Fitting a minibinder to an enterococcal PTS EIIA protein

A surface that mixes oily and charged groups poses a chemical problem: a binder must cover the hydrocarbon without stranding polar atoms away from water. The site on our target, a PTS EIIA type-2 domain-containing protein from Enterococcus, is such a surface, with leucines and isoleucines lying among arginines and glutamates.

The target sequence: MNDKLIQIFFDSSLTSKAEVFQLIAEQANPAKKEELYNLLQNRETVGSTLIAENIVLPHLESEAVLKSQVLFLKFRQEIDWGEQTGPVKLAIAIILKKQEEQAVKVAISQLTRTLADEEYLAELLLAEEPEAFNQLIRRKHE

The starting 65-residue minibinder: MKKKITYQDLFKMYEEYSKQGKEEEFIKLLKEFLDKNEDINKDDALFLIGIQSFDDEEIYKKIKQ

Predicted complex (target, then binder):
Amino acid sequence: MNDKLIQIFFDSSLTSKAEVFQLIAEQANPAKKEELYNLLQNRETVGSTLIAENIVLPHLESEAVLKSQVLFLKFRQEIDWGEQTGPVKLAIAIILKKQEEQAVKVAISQLTRTLADEEYLAELLLAEEPEAFNQLIRRKHE
Amino acid sequence: MKKKITYQDLFKMYEEYSKQGKEEEFIKLLKEFLDKNEDINKDDALFLIGIQSFDDEEIYKKIKQ
Repeated sequence: MNDKLIQIFFDSSLTSKAEVFQLIAEQANPAKKEELYNLLQNRETVGSTLIAENIVLPHLESEAVLKSQVLFLKFRQEIDWGEQTGPVKLAIAIILKKQEEQAVKVAISQLTRTLADEEYLAELLLAEEPEAFNQLIRRKHE
Repeated sequence: MKKKITYQDLFKMYEEYSKQGKEEEFIKLLKEFLDKNEDINKDDALFLIGIQSFDDEEIYKKIKQ
């Protein structure tokens, strides 16, 4: 059960913000992908989700979300996220279901508090292999 | 001056206040800062800080106020 909260994508094929948002929307609910994609795009018009250099924190909360998830998306090539944000190497996407269970709320809270850790985020950026990337995340959040 | 405050900077500050049990004080300061700062969206910052207290109903309510 807890192993489904965190989803890890070490995928070099994504080349644009739009492709990333399509993946996030698909993960949140394939049947509502267009609606959820539009939420992500509309949020981008409000401002940057830059959490640290080269790292963005896309997020959504919707009744259309099937299951709360946190996605770690590491890109082989930098993705141009626009003028306000610049080049992105890592996206950490937070997908929230409405009326979530307490145990999941605790797990999400604990996970998101780790994003204050500069060394952790730097290690994620430096990881060049999926196994090393997975181990960093698993060790931090298990 | 081109130094931008990042969400990570806010998360670090919240963690420091949280260790001291001063979440309410931080939330007040954060809201005042966000009213003056145009580089960070206020609703978005409060949402992301709120997630870090997602399991604490009383603190979460104060963030959402």

All structures here are computed, and each change in binding reflects how a structure prediction model rates the interface, with nothing measured. Every design is built from and compared with the parent sequence, the best one so far. Replacements are always in the binder, and the target's residues are marked as such.

Design 1. Problem: What happens when Q8K in helix 1 is paired with Q52F in helix 3? Solution: Computed binding goes down sharply. K8 finds a salt bridge to target E53 but gives up the glutamine's contacts with target L115, A116 and E118. F52 no longer rests against target T112 and R113, and the binder shifts. Either replacement could be responsible.

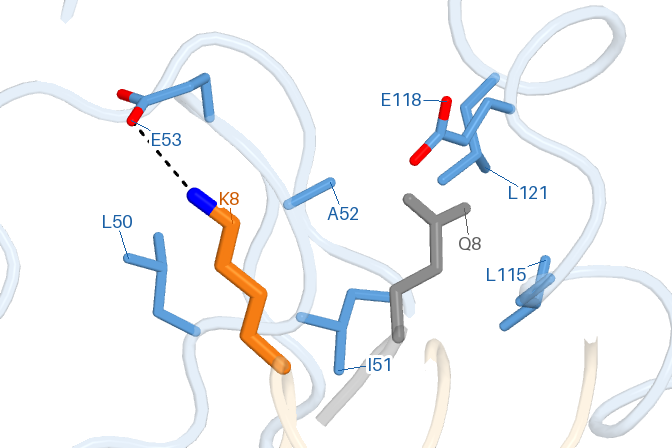
Q8K near target I51, A52, E53 and E118, with the old side chain in gray, the new one in orange and target residues in blue. Only one of the repeated predictions is pictured each time, with dashes for its possible hydrogen bonds; some don't hold up in repeat predictions, and the text doesn't count them.

Design 2. Problem: How does the binder fare with N41F in a loop and Q52N in helix 3? Solution: It is a much poorer predicted binder. In the parent, N41 touches target V46 and Q52 lies along target T112 and R113. The model cannot place the variant reliably, so there are no new contacts to compare.

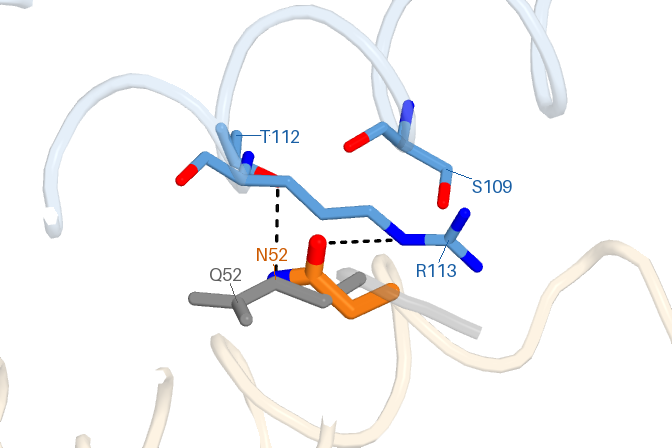
Q52N beside target S109, T112 and R113.

Design 3. Problem: What do Y7H, Q8K and F11Y, all in helix 1, do together? Solution: The design ranks far worse. The original residues gather around target I51, with F11 also reaching target L57, L115 and A116. Added charge and polarity may suit this oily patch poorly, though no dependable pose emerges to test the idea.

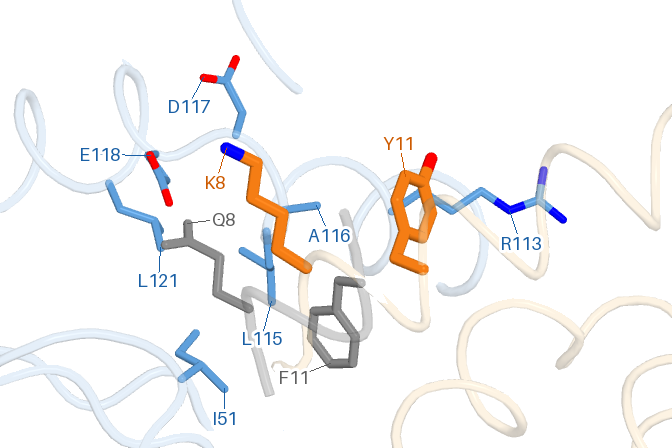
Q8K and F11Y with target I51, L115, A116 and E118.

Design 4. Problem: What does Q52F do alone? Solution: It is predicted to bind worse. F52 still touches target R113 but loses the contact with target T112 and the backbone hydrogen bond to target S109. The binder shifts, pulling Q8 off target A116 and E118, so a rigid ring seems to fit awkwardly here. The steeper fall in design 1 suggests that Q8K added a cost there.

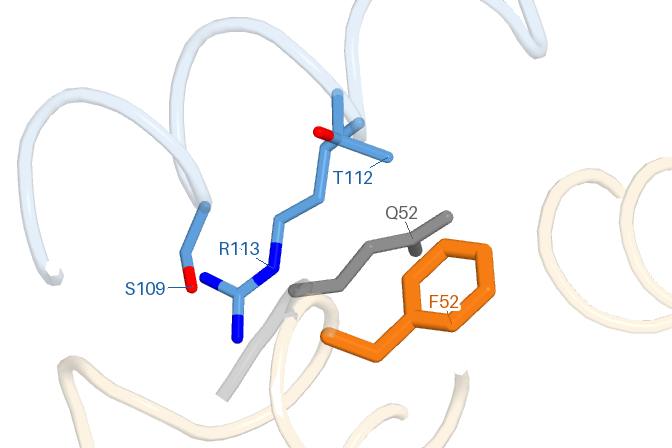
Q52F next to target S109, T112 and R113.

Design 5. Problem: What is the effect of D44Q in helix 3? Solution: Computed binding goes down a long way. D44 forms a salt bridge with target R43 and a hydrogen bond with target H59. Glutamine is longer and neutral, so it cannot supply the charge pairing. That is a likely cause, although the variant's placement is too uncertain to inspect.

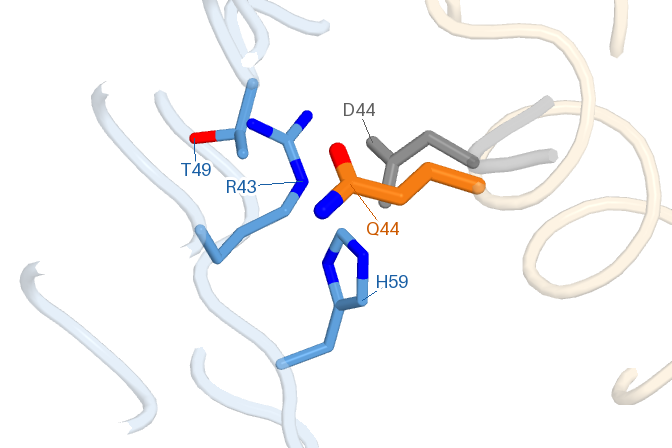
D44Q laid onto the earlier design's pose, near target R43, T49 and H59.

Design 6. Problem: How does Q8L in helix 1 compare? Solution: This is a better predicted binder, and it becomes the parent sequence. Leucine gives up the glutamine's hydrogen bond to the backbone of target L115 but still nestles against target I51, A116 and E118. A hydrocarbon side chain probably suits these largely nonpolar neighbors better than an amide does.

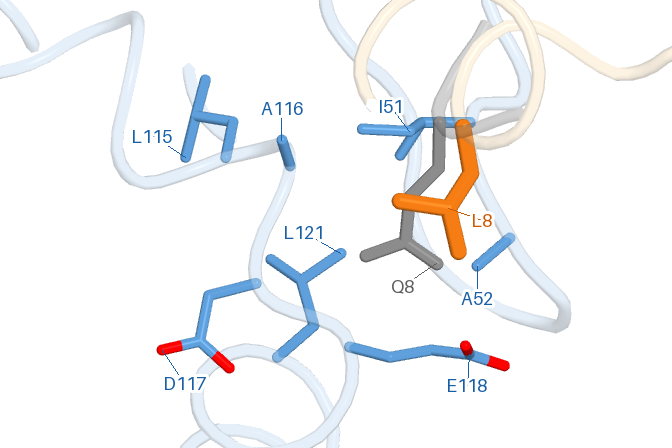
Q8L among target I51, L115, A116 and E118.

Design 7. Problem: What follows from Y7R and Y14R in helix 1, plus D44S? Solution: The design is predicted to bind far worse and has no reliable pose. Y7 had covered target T49 and I51, while Y14 only grazed target R113. Serine removes the charge facing target R43, echoing design 5, but the new arginines may contribute too.

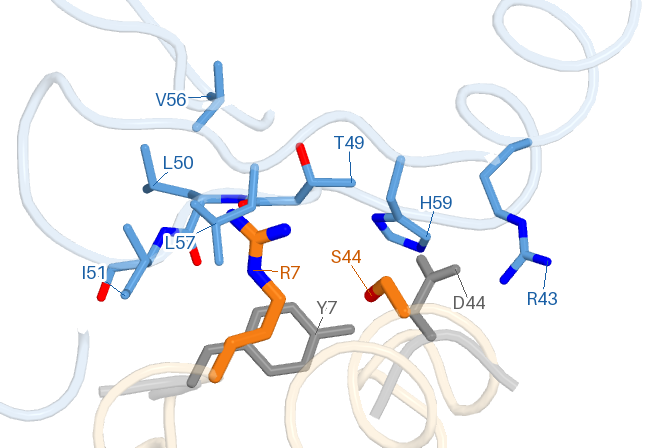
Y7R and D44S laid onto the earlier design's pose, with target R43, T49, I51 and H59.

Design 8. Problem: What about F47Y in helix 3 with F54A in the following loop? Solution: The pair ranks much worse. Y47 gains a hydrogen bond to target E61 but leaves target L96. Alanine hardly reaches the target, whereas F54 spread across target L96, E100, K105 and I108. Lost nonpolar packing plausibly outweighs the new bond, though the replacements cannot be judged separately.

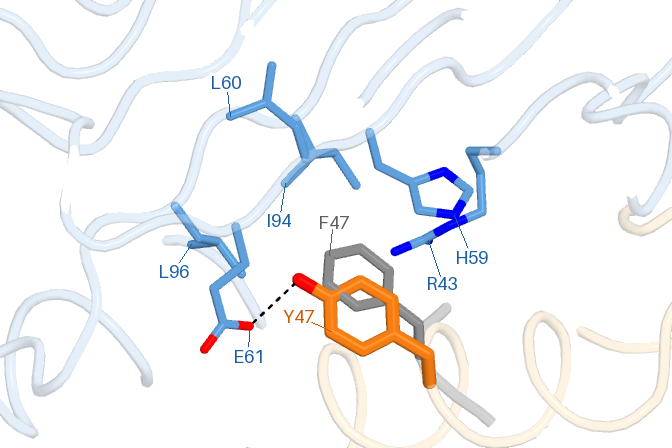
F47Y near target H59, E61 and L96.

Design 9. Problem: Where do D55I in that loop and K64T in helix 4 leave the design? Solution: Computed binding goes down steeply, and the model settles on no trustworthy pose. D55 had hydrogen-bonded to target S109, which an isoleucine side chain cannot do. K64 only brushed target E61, making position 55 the likelier suspect.

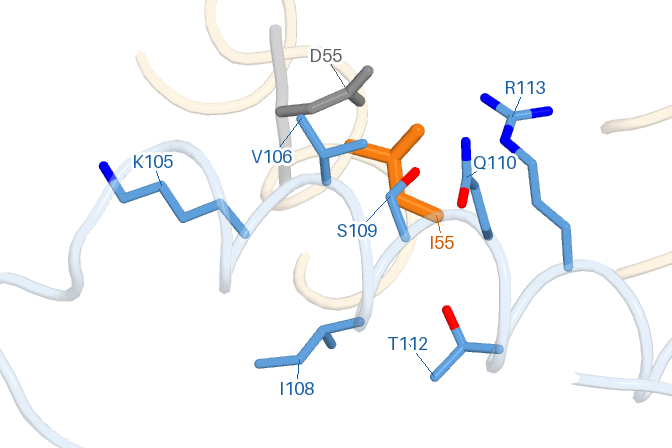
D55I laid onto the earlier design's pose, beside target K105, V106 and S109.

Design 10. Problem: What comes of combining G50A, Q52M and F54Y? Solution: The design is predicted to bind better, and all three carry forward. Flexible, unbranched M52 preserves the glutamine's contacts with target S109, T112 and R113. Y54 keeps a ring against target L96, K105 and I108. Like the glycine before it, A50 has no lasting target contact, but it may steady helix 3. The contacts change little and do not reveal which replacement helps.

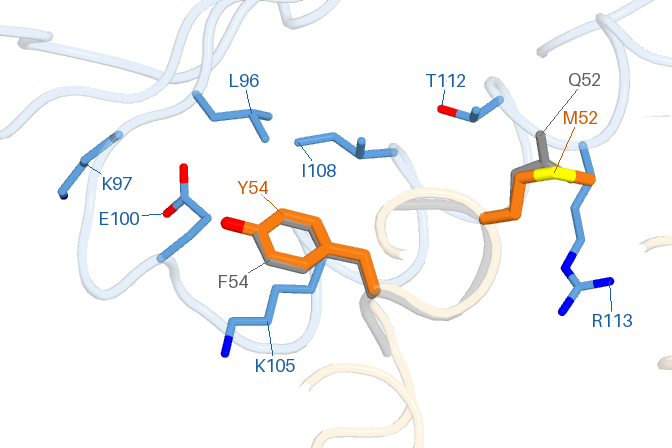
F54Y and Q52M with target L96, K105, I108, T112 and R113.

Design 11. Problem: How do S18K in helix 1 and K64M in helix 4 play out? Solution: Computed binding goes up, and both join the parent sequence. K18 trades the serine's hydrogen bond to target R113 for packing against it, bringing like charges close. M64 gives up a salt bridge that K64 makes with target E61 in the parent. These contacts do not explain the gain.

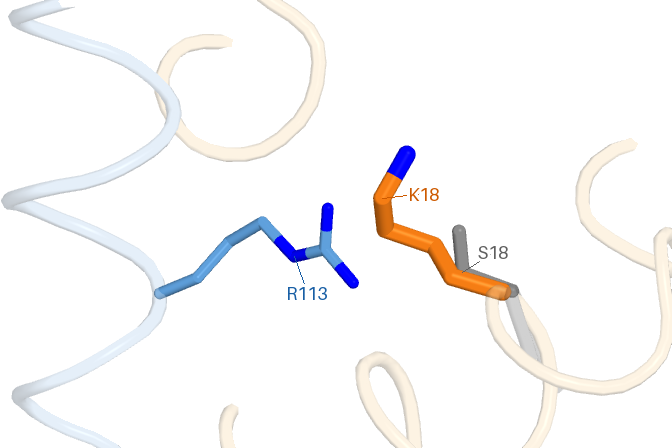
S18K beside target R113.

Design 12. Problem: What results from F11A and K12R together with M52Y? Solution: This is a far poorer predicted binder, with no credible pose. Alanine removes the ring that spanned target I51, L57, L115 and A116, and tyrosine puts a ring where phenylalanine fared poorly. Both are plausible causes. R12 retains the charge that paired with target E118, but its own effect is unknown.

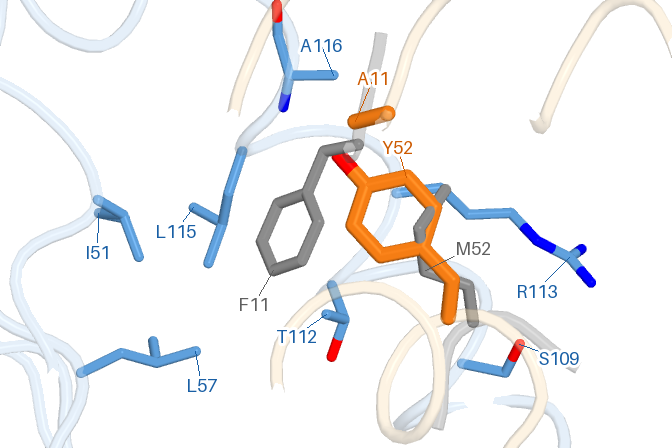
M52Y and F11A with target I51, L57, T112, R113 and L115.

Design 13. Problem: What does D55L do by itself? Solution: It ranks far worse. The aspartate sat against target V106 and hydrogen-bonded to target S109 and, through its backbone, to target Q102. Leucine holds none of these, and distant F11 slips off target I51 and L57. The polar contacts of this loop appear to help seat the whole binder.

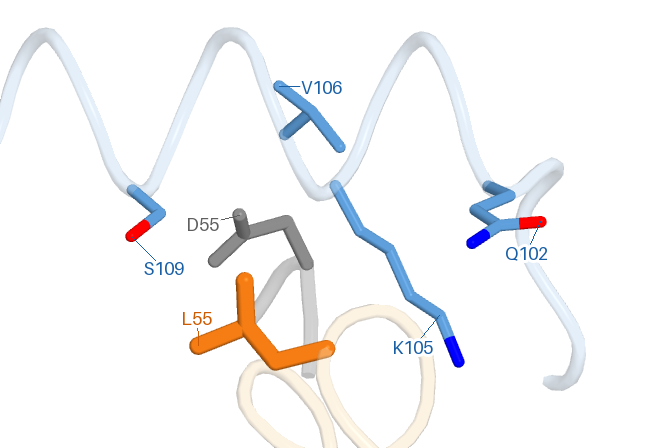
D55L near target Q102, K105, V106 and S109.

Design 14. Problem: How does E15Y in helix 1 affect the design? Solution: Computed binding goes down. Tyrosine lies against target R113, as glutamate did, but cannot form its salt bridge. D55 picks up a salt bridge to that arginine, apparently without making up the loss.

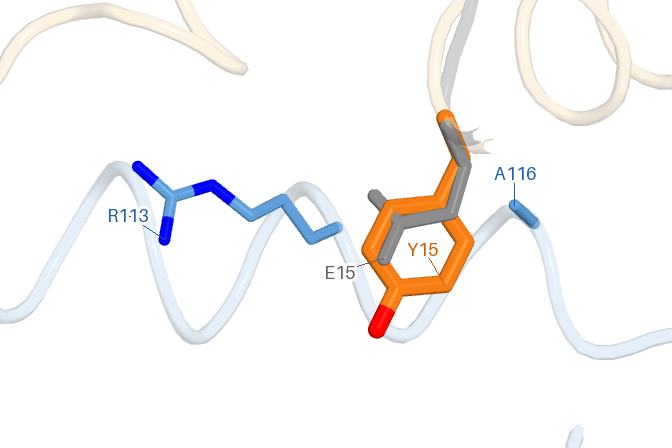
E15Y with target R113 and A116.

Design 15. Problem: What happens with K12G, Y54N and D55E? Solution: The variant is predicted to bind much worse. Glycine loses the lysine's contacts with target A116 and E118. N54 hydrogen-bonds to target E100, Q102 and K105 but abandons target L96 and I108. E55 still reaches target S109, though not target Q102. The binder shifts, and the new polar bonds seem a poor trade for the packing lost.

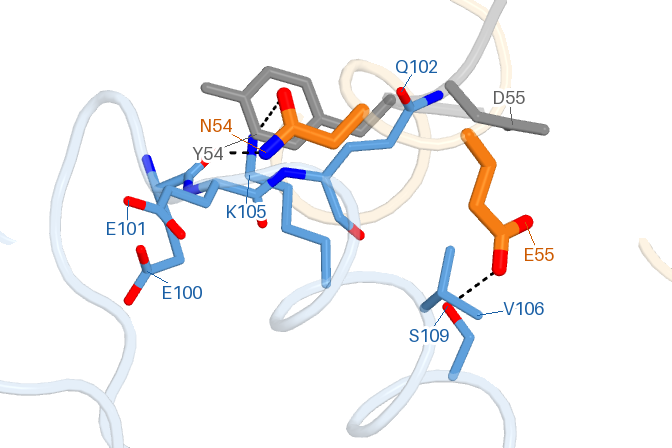
Y54N and D55E, with the old binder laid onto the new pose, near target E100, Q102, K105 and S109.

Design 16. Problem: How do E15W, D44T and D55S work as a set? Solution: They make a much poorer predicted binder. W15 loses touch with target R113, T44 has a hydrogen bond to target R43 in place of a salt bridge, and S55 misses target S109. Each removes a carboxylate whose replacement is costly in a single-change design, so all may contribute.

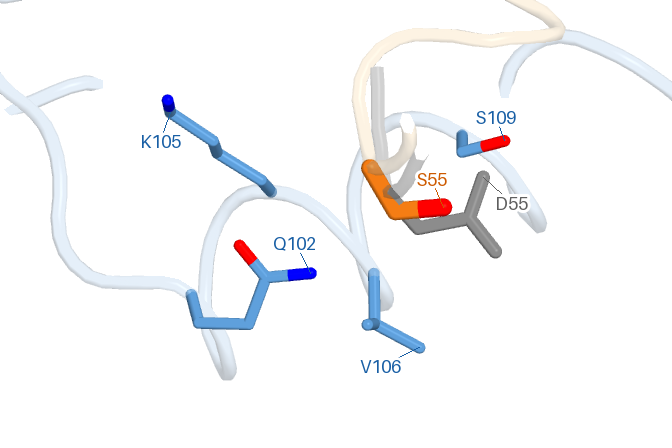
D55S beside target Q102, K105, V106 and S109.

Design 17. Problem: What do L8F, K12E and E15D do to helix 1? Solution: The design ranks far worse. F8 leaves target I51 and picks up target L115 and L121, while F11 comes off target I51 and L57. E12 loses the salt bridge to target E118, although D15 keeps the one to target R113. The bulkier ring or the reversed charge may be unseating the helix.

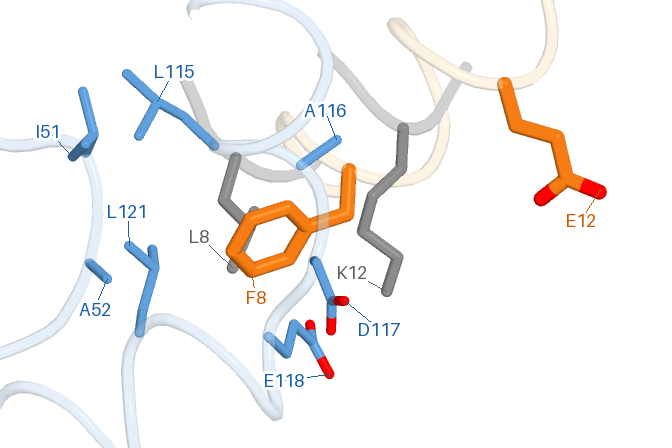
L8F and K12E with target I51, L115, E118 and L121.

Design 18. Problem: What is the effect of F11L alone? Solution: It is predicted to bind worse. Leucine still meets target L115 and A116 but no longer touches target I51 and L57. Being hydrophobic is apparently not enough here without the reach of phenylalanine.

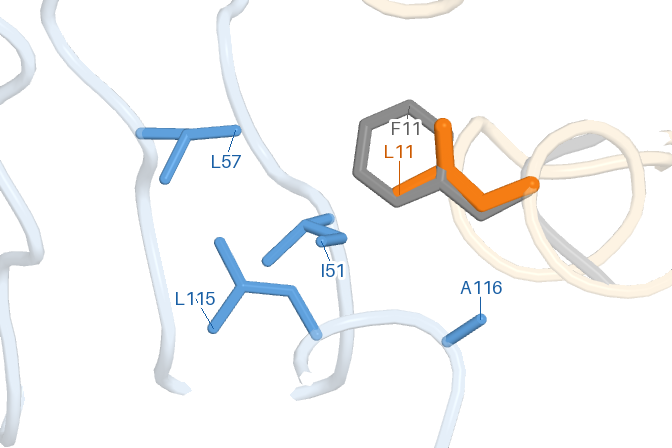
F11L among target I51, L57, L115 and A116.

The best sequence overall is design 11, which carries Q8L, S18K, G50A, Q52M, F54Y and K64M. It ranks far better than the start, and its predicted interface is confident.

The final sequence: MKKKITYLDLFKMYEEYKKQGKEEEFIKLLKEFLDKNEDINKDDALFLIAIMSYDDEEIYKKIMQ

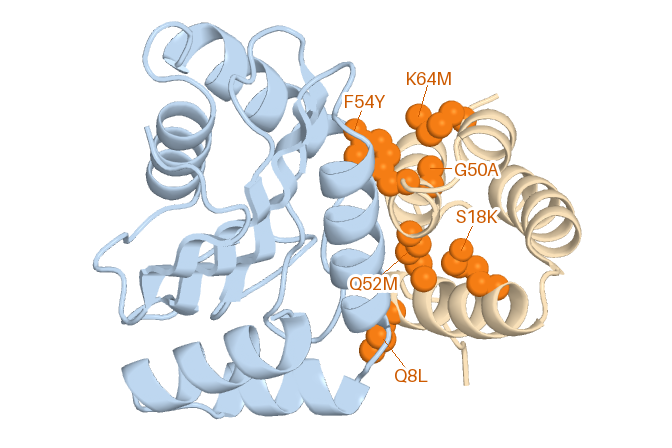
The whole final complex, with the target in pale blue, the binder in pale orange and side chains that differ from the start as orange spheres.

What does this target want from a binder? The predictions favor well-fitted nonpolar side chains around target I51, L57, L115 and A116: leucine at binder position 8 and phenylalanine at 11, with Y7 alongside. The binder's F47, L48 and I51 cover the target's strands, although L48 and I51 were never varied. Designs combining several replacements suggest an aromatic ring at 54, facing target L96 and I108, and a flexible chain such as methionine at 52, along target T112 and R113.

Around this packing, the predictions favor acids in specific places: D44 for target R43 and H59, E15 for target R113, and D55 for target S109. The binder's K12 pairs with target E118, though it was never replaced alone. The changes to avoid, by these calculations, are neutralizing those acids, shrinking the side chain at 11, putting a ring at 52 and, less certainly, trading nonpolar packing for extra hydrogen bonds.